# Shaping a nanobody against a DUF4440 protein

The target is a DUF4440 domain-containing protein from Actinomycetes, and the sequence used may be one domain of it. Its site spans helices, strands and the loops that connect them.

Target sequence: MYTVYMSVLNELLAVEKRLAHGSGDDYAEVLHDDALVIVPGAVLDRAQCIAAMNSSPGWDETAFSDTRLIETVHTATVAYTFTGRRDDATYSATLASTYLRRDGDWRLLVHQQTPR

Starting binder, a 116-residue nanobody: QLQLVESGGGLVQAGGSLRLSCTASGSAGLMGWFRQGPGKEREFVAYIDWNDGSTYYADSVKGRFTISRDNAKNTLYLQMNSLKSEDTAVYYCAAPRGVGGFTTVWGKGTRVTVSS

Predicted starting complex, target first:
């Protein structure tokens, strides 16, 4: 029975990791219709985020730490420290993602990155 | 490495028109224009989805500015009509590529001055 149950934290972190290594198609499956994605240098809606991710250079390595969860009846926010390496460059930021529950599934509504 | 080179900036009288160009040295899924006026933060002006041609505009420029593309020349345009003094800014071509990690590629900008 417990193999069917996952904590909300573990479920949403798995989605976050999929998105970090994913493409525009991965975002299209997860994003809410009204999503807002706030990153250094850009504020993107759903369609814009998908288009930007289709030319993503990707990450060579990623790390997720200092994870926190805030959960309400209809929402969950996961926050964590993200570190990514691309070639010789490293990016570190505090990431927060707020999901809405929709038809038993979580949809990403707001994603925000604050560079460290 | 994607590089963006703007041109077409200059001095124009209020009510006038100007067309900006941005030539890209590579591909991007989403491209657009930002601007930074005197003493102001850089702000979004327009995006175009390079694949399907969908366009997006800031409310302050809707109906006056038109973003377009020439895929064969890998060139982005901003047609600016009915110019106002508050449109005075350095205009930057931009290409968000992926989400996070400072992956937006910026041009060096072209200055537009609207005189009364």
């Amino acid at each position: 029975m417990y193999t069917v149950y996952m904590s909300v934290l573990n479920e949403l972190l798995a989605v976050e990791k999929r998105l970090a290594h994913g493409s525009g198609d991965d975002y299209a499956e997860v994003l809410h219709d009204d999503a807002l994605v706030i990153v250094p240098g850009a504020v993107l809606d759903r369609a814009q985020c998908i288009a930007a991710m289709n030319s993503s250079p990707g990450w060579d390595e990623t790390a997720f730490s200092d994870t926190r969860l805030i959960e309400t009846v209809h929402t969950a926010t996961v926050a964590y420290t993200f570190t990514g390496r691309r070639d010789d460059a490293t990016y570190s930021a505090t990431l927060a993602s707020t999901y809405l529950r929709r038809d038993g599934d979580w949809r990403l509504l707001v994603h925000q990155q604050t560079p460290r | 490495q994607l590089q963006l080179v703007e041109s077409g900036g200059g001095l124009v009288q209020a009510g006038g028109s100007l067309r900006l160009s941005c030539t890209a040295s590579g591909s991007a899924g989403l491209m657009g224009w930002f601007r930074q006026g005197p003493g102001k933060e850089r702000e979004f002006v327009a995006y175009i989805d390079w694949n399907d041609g969908s366009t997006y505009y800031a409310d302050s420029v809707k109906g006056r500015f038109t973003i377009s593309r020439d895929n064969a020349k890998n060139t982005l345009y901003l047609q600016m009509n009915s110019l106002k003094s508050e449109d005075t800014a350095v205009y930057y071509c931009a290409a968000p590529r992926g989400v996070g990690g400072f992956t937006t590629v910026w041009g060096k900008g072209t200055r537009v001055t609207v005189s009364s």

Every structure and binding verdict here comes from computation, not experiment. Residues are numbered sequentially along each chain, not by an antibody scheme. Each step mutates the working design, meaning the best binder so far, and is compared with it.

## The CDR2 flanks and CDR3

Q: Step 1 makes Y56L just after CDR2, where binder Y56 rests against target Q48. How would this change engagement with the target?

A: Predicted engagement weakens greatly, so the starting sequence remains the working design. The variant has no reliable modelled pose. Leucine may be unable to replace the broad ring surface that tyrosine offers the glutamine.

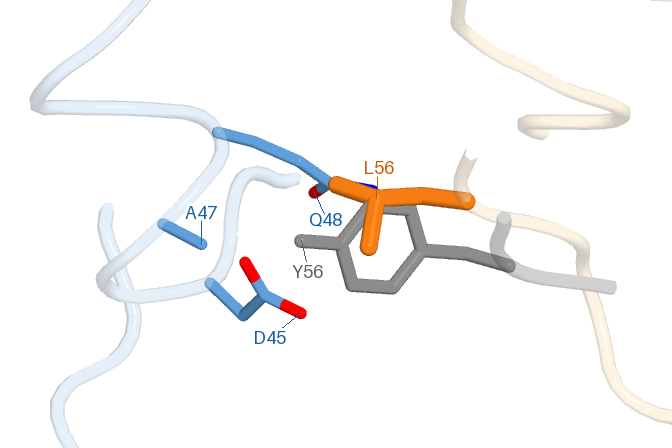
Y56L near target D45, A47 and Q48, with the old side chain gray, the new one orange and target residues blue. Dashes in these pictures mark polar contacts in a single prediction; the discussion ignores those that don't recur across predictions.

Q: Step 2 makes D49N+P96F+V99P. Binder D49 grazes target A51, while in CDR3, P96 meets target A42 and L44, and V99 meets target Y27, V37 and M53. How would you characterise the effect?

A: Unfavourable: predicted binding suffers, and the set is dropped. The binder's placement becomes uncertain. Removing one proline and adding another could reshape CDR3, but no single mutation can be blamed.

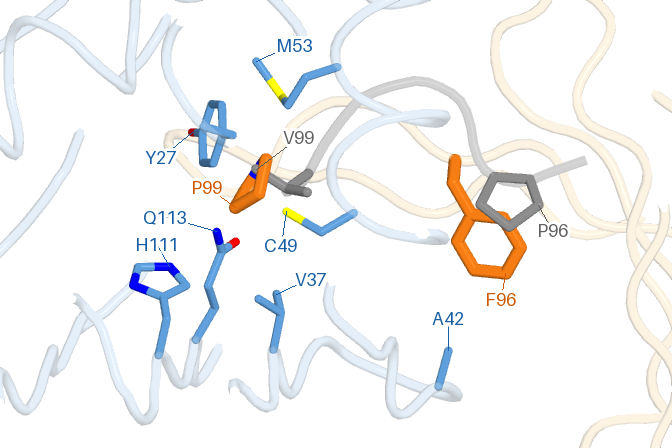
V99P and P96F with target Y27, V37, A42 and M53.

Q: Step 3 makes V99K, replacing the valine that touches target Y27, V37 and M53. Should we expect the binder to improve?

A: No, expect a steep decline, so valine stays. No dependable pose emerges, plausibly because a charged lysine is costly to bury among these largely nonpolar neighbours.

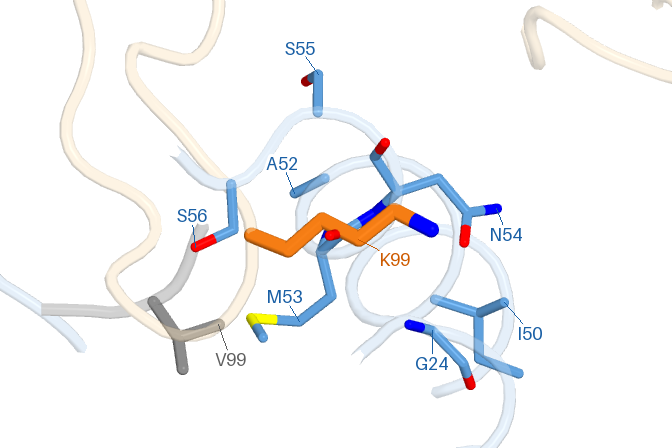
V99K laid onto the earlier pose, near target A52, M53 and S55.

Q: Step 4 makes Y47H at the edge of CDR2, where binder Y47 lies against target L44 and Q48. Would I regret ordering it?

A: Probably: predicted binding gets much worse, and tyrosine stays. The complex cannot be modelled with confidence. The smaller, more polar histidine may be a poor partner for target L44.

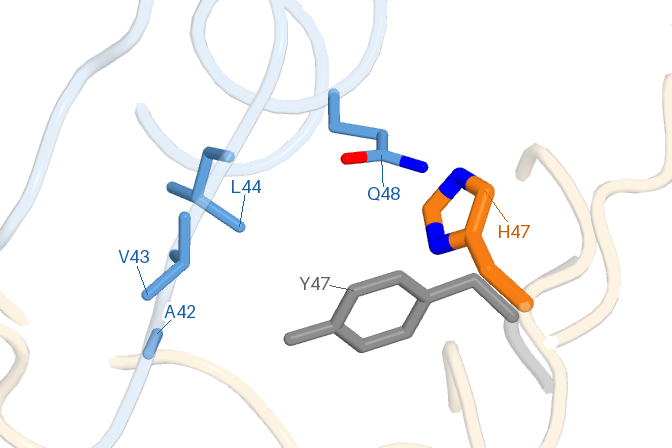
Y47H laid onto the earlier pose, beside target L44 and Q48.

Q: Step 5 makes Y47T+G101L+F102L. Binder Y47 contacts target L44 and Q48, binder G101 skims target W59, R86, Y91 and Q113, and binder F102 meets target P40, Y91 and P115. Is this bad news for binding?

A: Yes, the prediction is far worse, and none is kept. With no trustworthy pose, the cause is unclear. Lost aromatic surface and added bulk in the loop could both contribute.

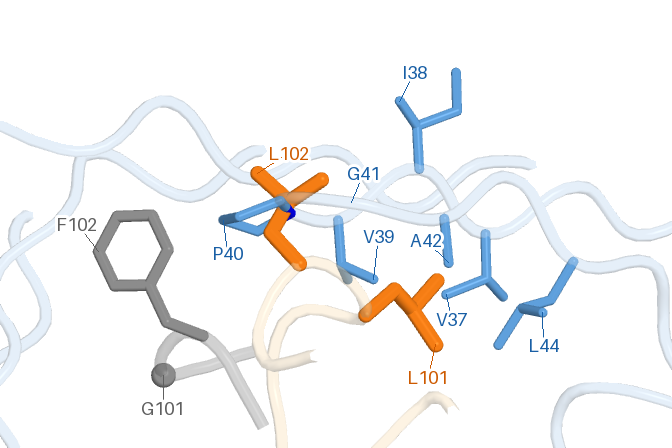
F102L and G101L laid onto the earlier pose, near target V39, P40 and L44.

## CDR1 against the target helix

Q: Step 6 makes L30I, where binder L30 leans on the helix bearing target Q48 and A51. Does it improve binding, or is it a liability?

A: It is a serious predicted liability and is discarded. No convincing pose is found. Isoleucine matches leucine in size but branches nearer the backbone, which suggests that shape matters here.

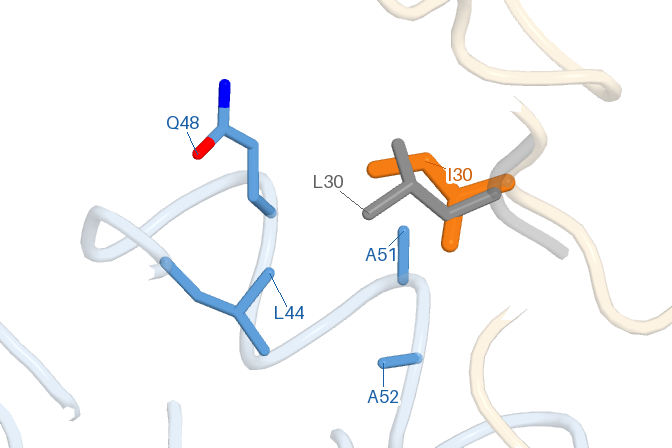
L30I laid onto the earlier pose, facing target Q48 and A51.

Q: Step 7 makes L30F at the same contact with target Q48 and A51. How would engagement change?

A: It weakens sharply in the prediction, so leucine remains. The pose is again unresolved. An aromatic ring may be too bulky for the space beside the helix.

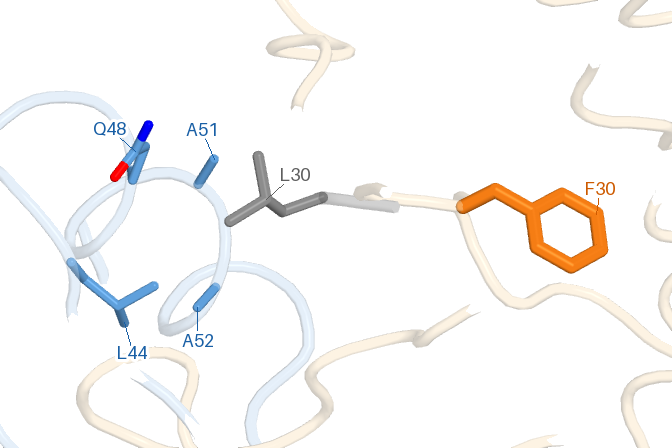
L30F laid onto the earlier pose, with target L44, Q48, A51 and A52.

## The tip of CDR3

Q: Step 8 makes G101D, where the glycine lightly contacts target W59, R86, Y91 and Q113. What is the effect on binding?

A: Strongly unfavourable in the computation, so glycine stays. No reliable pose supports a salt bridge to target R86. The loop may need glycine's small size or backbone freedom.

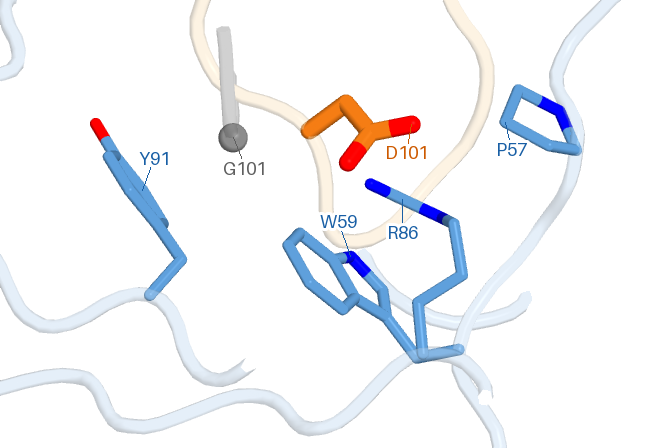
G101D laid onto the earlier pose, near target W59, R86 and Y91.

Q: Step 9 makes F102G, removing the ring that meets target P40, Y91 and P115. Should we expect an improvement?

A: Yes, a large one is expected, and this becomes the working design. Binder G102 only brushes the target, but its neighbours gain contacts. Binder V99 trades target M53 for H111 and hydrogen-bonds through its backbone to target Q113, while the binder's G100 backbone bonds to target Y27. Losing the ring probably lets the loop settle differently.

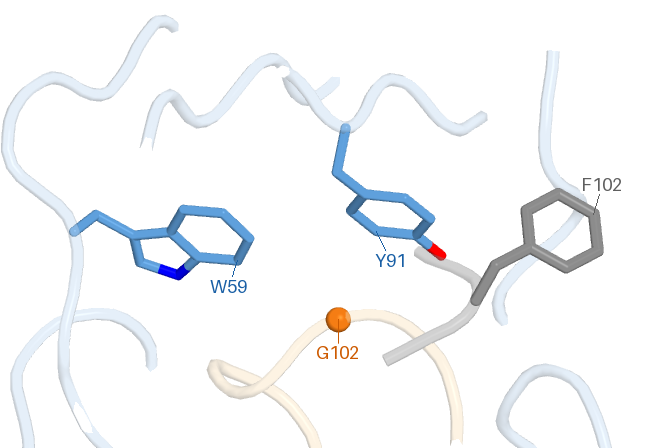
F102G near target W59 and Y91, with the old binder laid onto the new pose.

Q: Step 10 makes Y56L+V99G+G102F. Binder Y56 touches target Q48, binder V99 engages target Y27, H111 and Q113, and binder G102 brushes target P40, W59, Y91 and Q113. Is this an order I would regret?

A: Probably: computed binding is much worse, and the set is rejected. Its pose is uncertain. Y56L was harmful alone, making it a reasonable suspect, although this step does not isolate it.

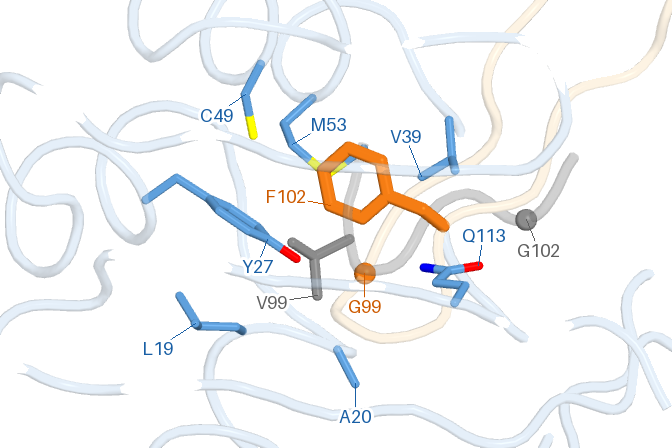
G102F and V99G with target Y27, V39, M53 and Q113.

Q: Step 11 makes P96I+V99G+G102F, pairing the same two tip mutations with replacement of the proline that touches target A42 and L44. May I ask whether that is bad news?

A: No, predicted binding improves, and all three enter the working design. The pose shifts. Binder F102 now nestles among target Y27, V37, V39, L44, C49, A52 and M53, its backbone bonding to target Q113. Binder I96 meets target L44 and A52, the G99 backbone bonds to target W59, and binder R97 gains a salt bridge to target D87, though some other loop contacts are lost.

Removing valine may free a hydrophobic pocket for the ring, which would explain why phenylalanine now suits a position where it was earlier better removed. The credit belongs to the combination.

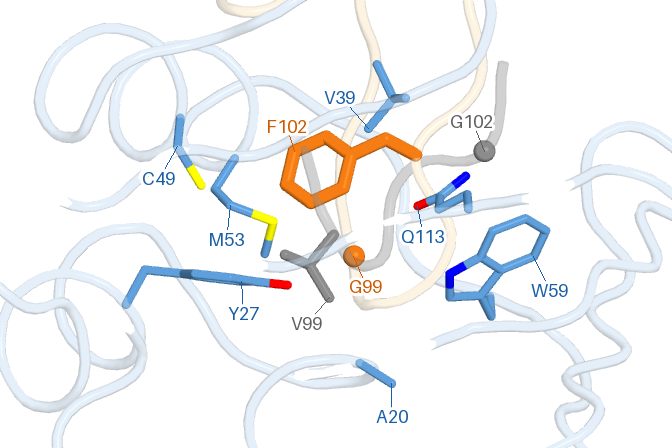
G102F and V99G among target Y27, V39, C49, M53 and W59.

Q: Step 12 makes G99A, where the glycine backbone hydrogen-bonds to target W59. Is it an improvement or a liability?

A: A major predicted liability, so glycine stays. No credible pose is obtained. Valine was tolerated in the earlier arrangement, but with binder F102 in the pocket, even a methyl group may crowd the turn.

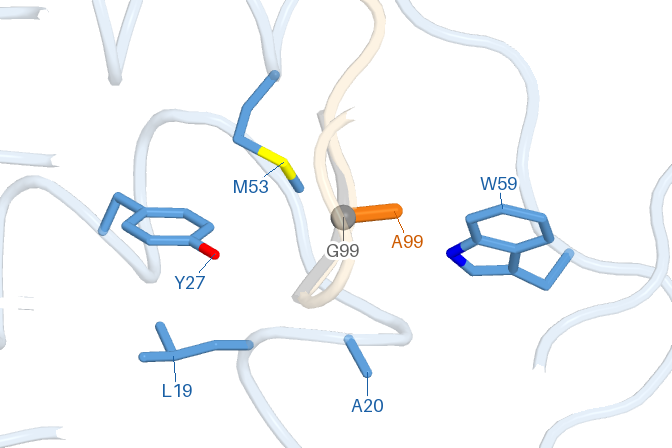
G99A near target Y27, M53 and W59.

## The hydrophobic pocket and its rim

Q: Step 13 makes L30T, where the leucine now touches target Q48, A51 and A52. How would this alter engagement?

A: Modelled engagement weakens greatly, and leucine is retained. The variant cannot be placed reliably. Threonine is shorter and more polar, and together with isoleucine and phenylalanine it points to a need for leucine's particular shape.

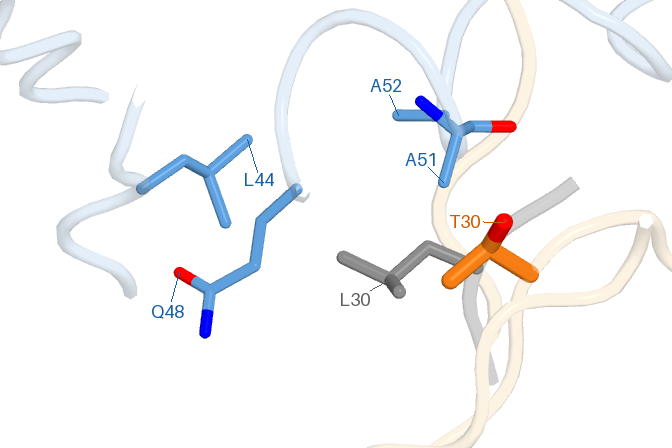
L30T laid onto the earlier pose, beside target Q48, A51 and A52.

Q: Step 14 makes F102M, replacing the ring in the pocket around target Y27, V39 and M53. How would you describe the effect?

A: Unfavourable: predicted binding declines, so phenylalanine stays. Methionine keeps target V39, C49 and M53 and the backbone bond to Q113, but loses close contact with target Y27, V37, L44 and A52. A slim, flexible chain probably fills the pocket less completely.

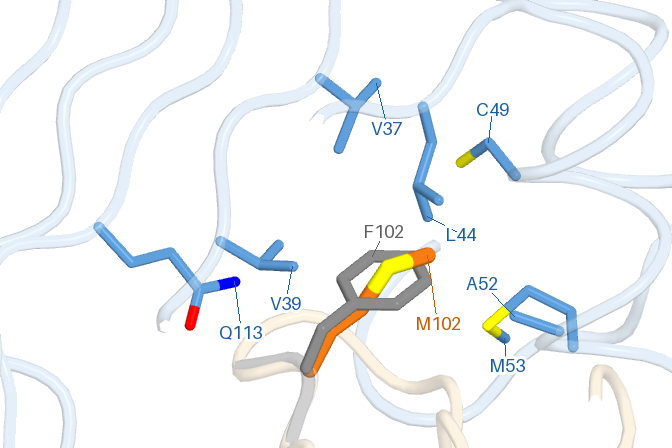
F102M among target V37, V39, L44, C49 and M53.

Q: Step 15 makes Y47L, replacing the tyrosine against target L44 and Q48. If we introduce it, should the binder improve?

A: Yes, improvement is expected, and Y47L joins the working design. The leucine only grazes target Q48. However, binder L30 exchanges target A51 for L44, and binder S27 and G29 gain hydrogen bonds to target S55 and S56, respectively. A smaller side chain may let CDR1 settle closer. Histidine's poor showing, albeit in an earlier pose, suggests it should also be nonpolar.

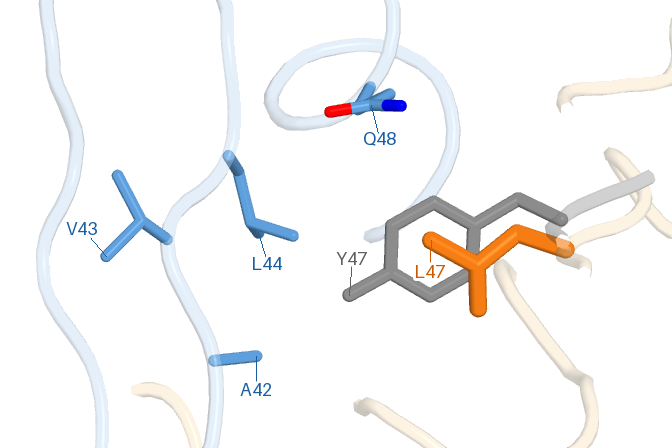
Y47L beside target A42, L44 and Q48.

## The CDR3 backbone and the charged edge

Q: Step 16 makes L47K+R97K+G98Y. Binder L47 grazes target Q48, binder R97 engages target S56, P57, R86 and D87, and the binder's G98 backbone bonds to target A52, S56 and R86. Would I be sorry to order it?

A: Probably: predicted binding falls steeply, and nothing is carried forward. There is no dependable pose. Tyrosine could disrupt the closely bonded turn, but either lysine may also be responsible.

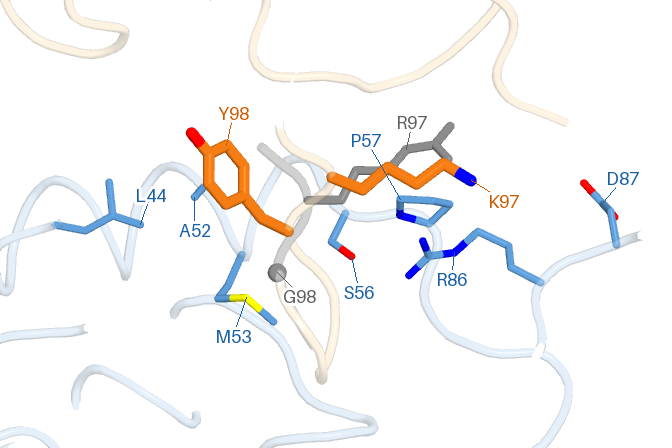
G98Y and R97K with target A52, S56, R86 and D87.

Q: Step 17 makes G101M, where the glycine sits in light contact with target W59, F82, R86, Y91, L95 and Q113. Is that bad news for binding?

A: Yes, the prediction worsens, and glycine stays. Methionine fits against target W59, Y80, F82, Y91, L95 and H111, yet binder G29 loses its bond to target S56 and binder R97 its packing against target R86. Filling this space may pull the binder away from other useful contacts.

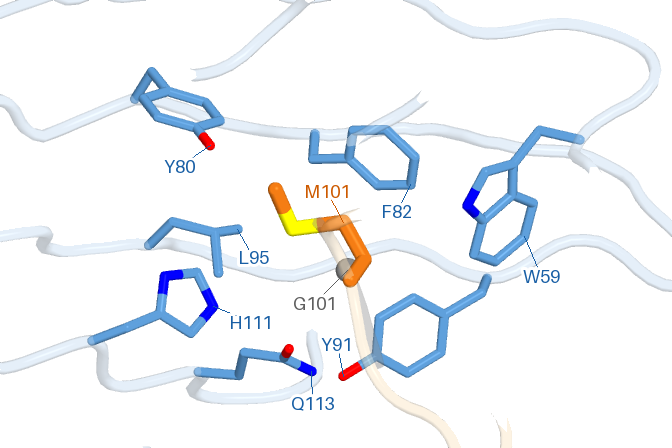
G101M among target W59, Y80, F82, Y91 and L95.

Q: Step 18 makes S27V+G100A+G101H. Binder S27 bonds to the backbone of target S55, the binder's G100 backbone bonds to target Y27 and H111, and G101 has the light contacts just described. Does this help binding or hinder it?

A: It is predicted to hinder binding severely and is dropped. Binder A100 gains target L19, and binder H101 meets target A20, F82 and L95 and bonds to Y80. But valine loses the bond to target S55, and binder R97 loses contacts with target S56 and R86. These losses may outweigh the gains, though no mutation is isolated.

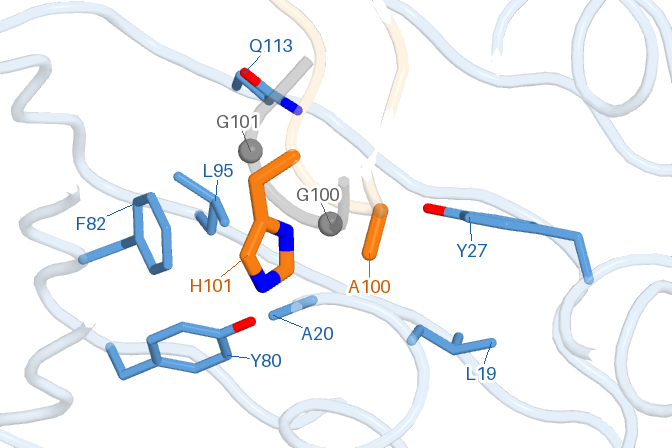
G101H and G100A with target L19, A20, Y27, Y80 and F82.

Q: Step 19 makes R97E. Binder R97 lies against target S56, P57 and R86 and forms a salt bridge with D87, but sits close to the like charge of R86. How would reversing its charge change engagement?

A: Predicted engagement weakens, so arginine stays. Glutamate keeps target P57 and pairs with R86, but the D87 bridge and the backbone bond to R86 disappear, as do the CDR1 bonds to target S55 and S56. Relieving one repulsion apparently does not repay the loss of this network.

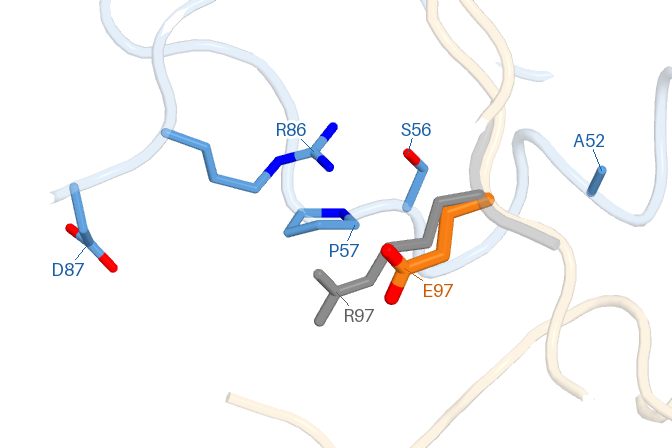
R97E near target S56, P57, R86 and D87.

## The whole interface

The best design is the one from step 15, carrying Y47L+P96I+V99G, with F102 removed and later restored. Its predicted binding is far better than that of the start, and its interface is modelled with confidence.

Final sequence: QLQLVESGGGLVQAGGSLRLSCTASGSAGLMGWFRQGPGKEREFVALIDWNDGSTYYADSVKGRFTISRDNAKNTLYLQMNSLKSEDTAVYYCAAIRGGGGFTTVWGKGTRVTVSS

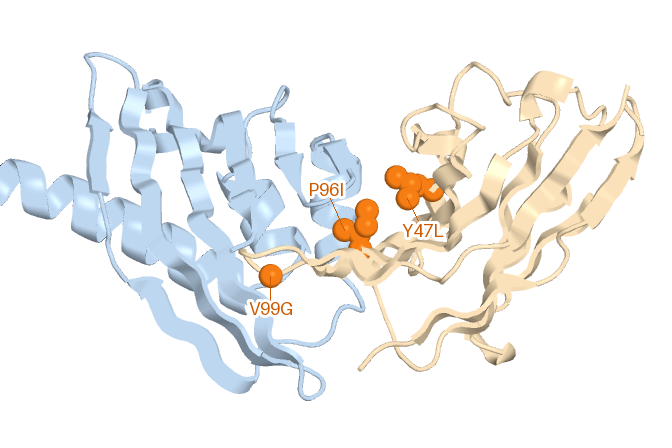
The final complex, with the target pale blue, the binder pale orange and side chains that differ from the start as orange spheres.

The predictions favour a phenylalanine at binder position 102, seated in the hydrophobic pocket around target Y27, V39 and M53. Glycines at binder positions 98 to 101 lead into it, and the first three supply backbone hydrogen bonds. Binder R97 holds the edge at target R86 and D87, while binder I96, tested only in combination, covers target L44. Around target Q48, the preferred binder residues are leucine at 30 and 47 and tyrosine at 56.

The predictions discourage adding side chains to the glycine run, reshaping binder L30, placing polar residues at 47 or reversing the charge at 97. They favour preserving the CDR1 and CDR3 hydrogen bonds over adding further packing at their expense.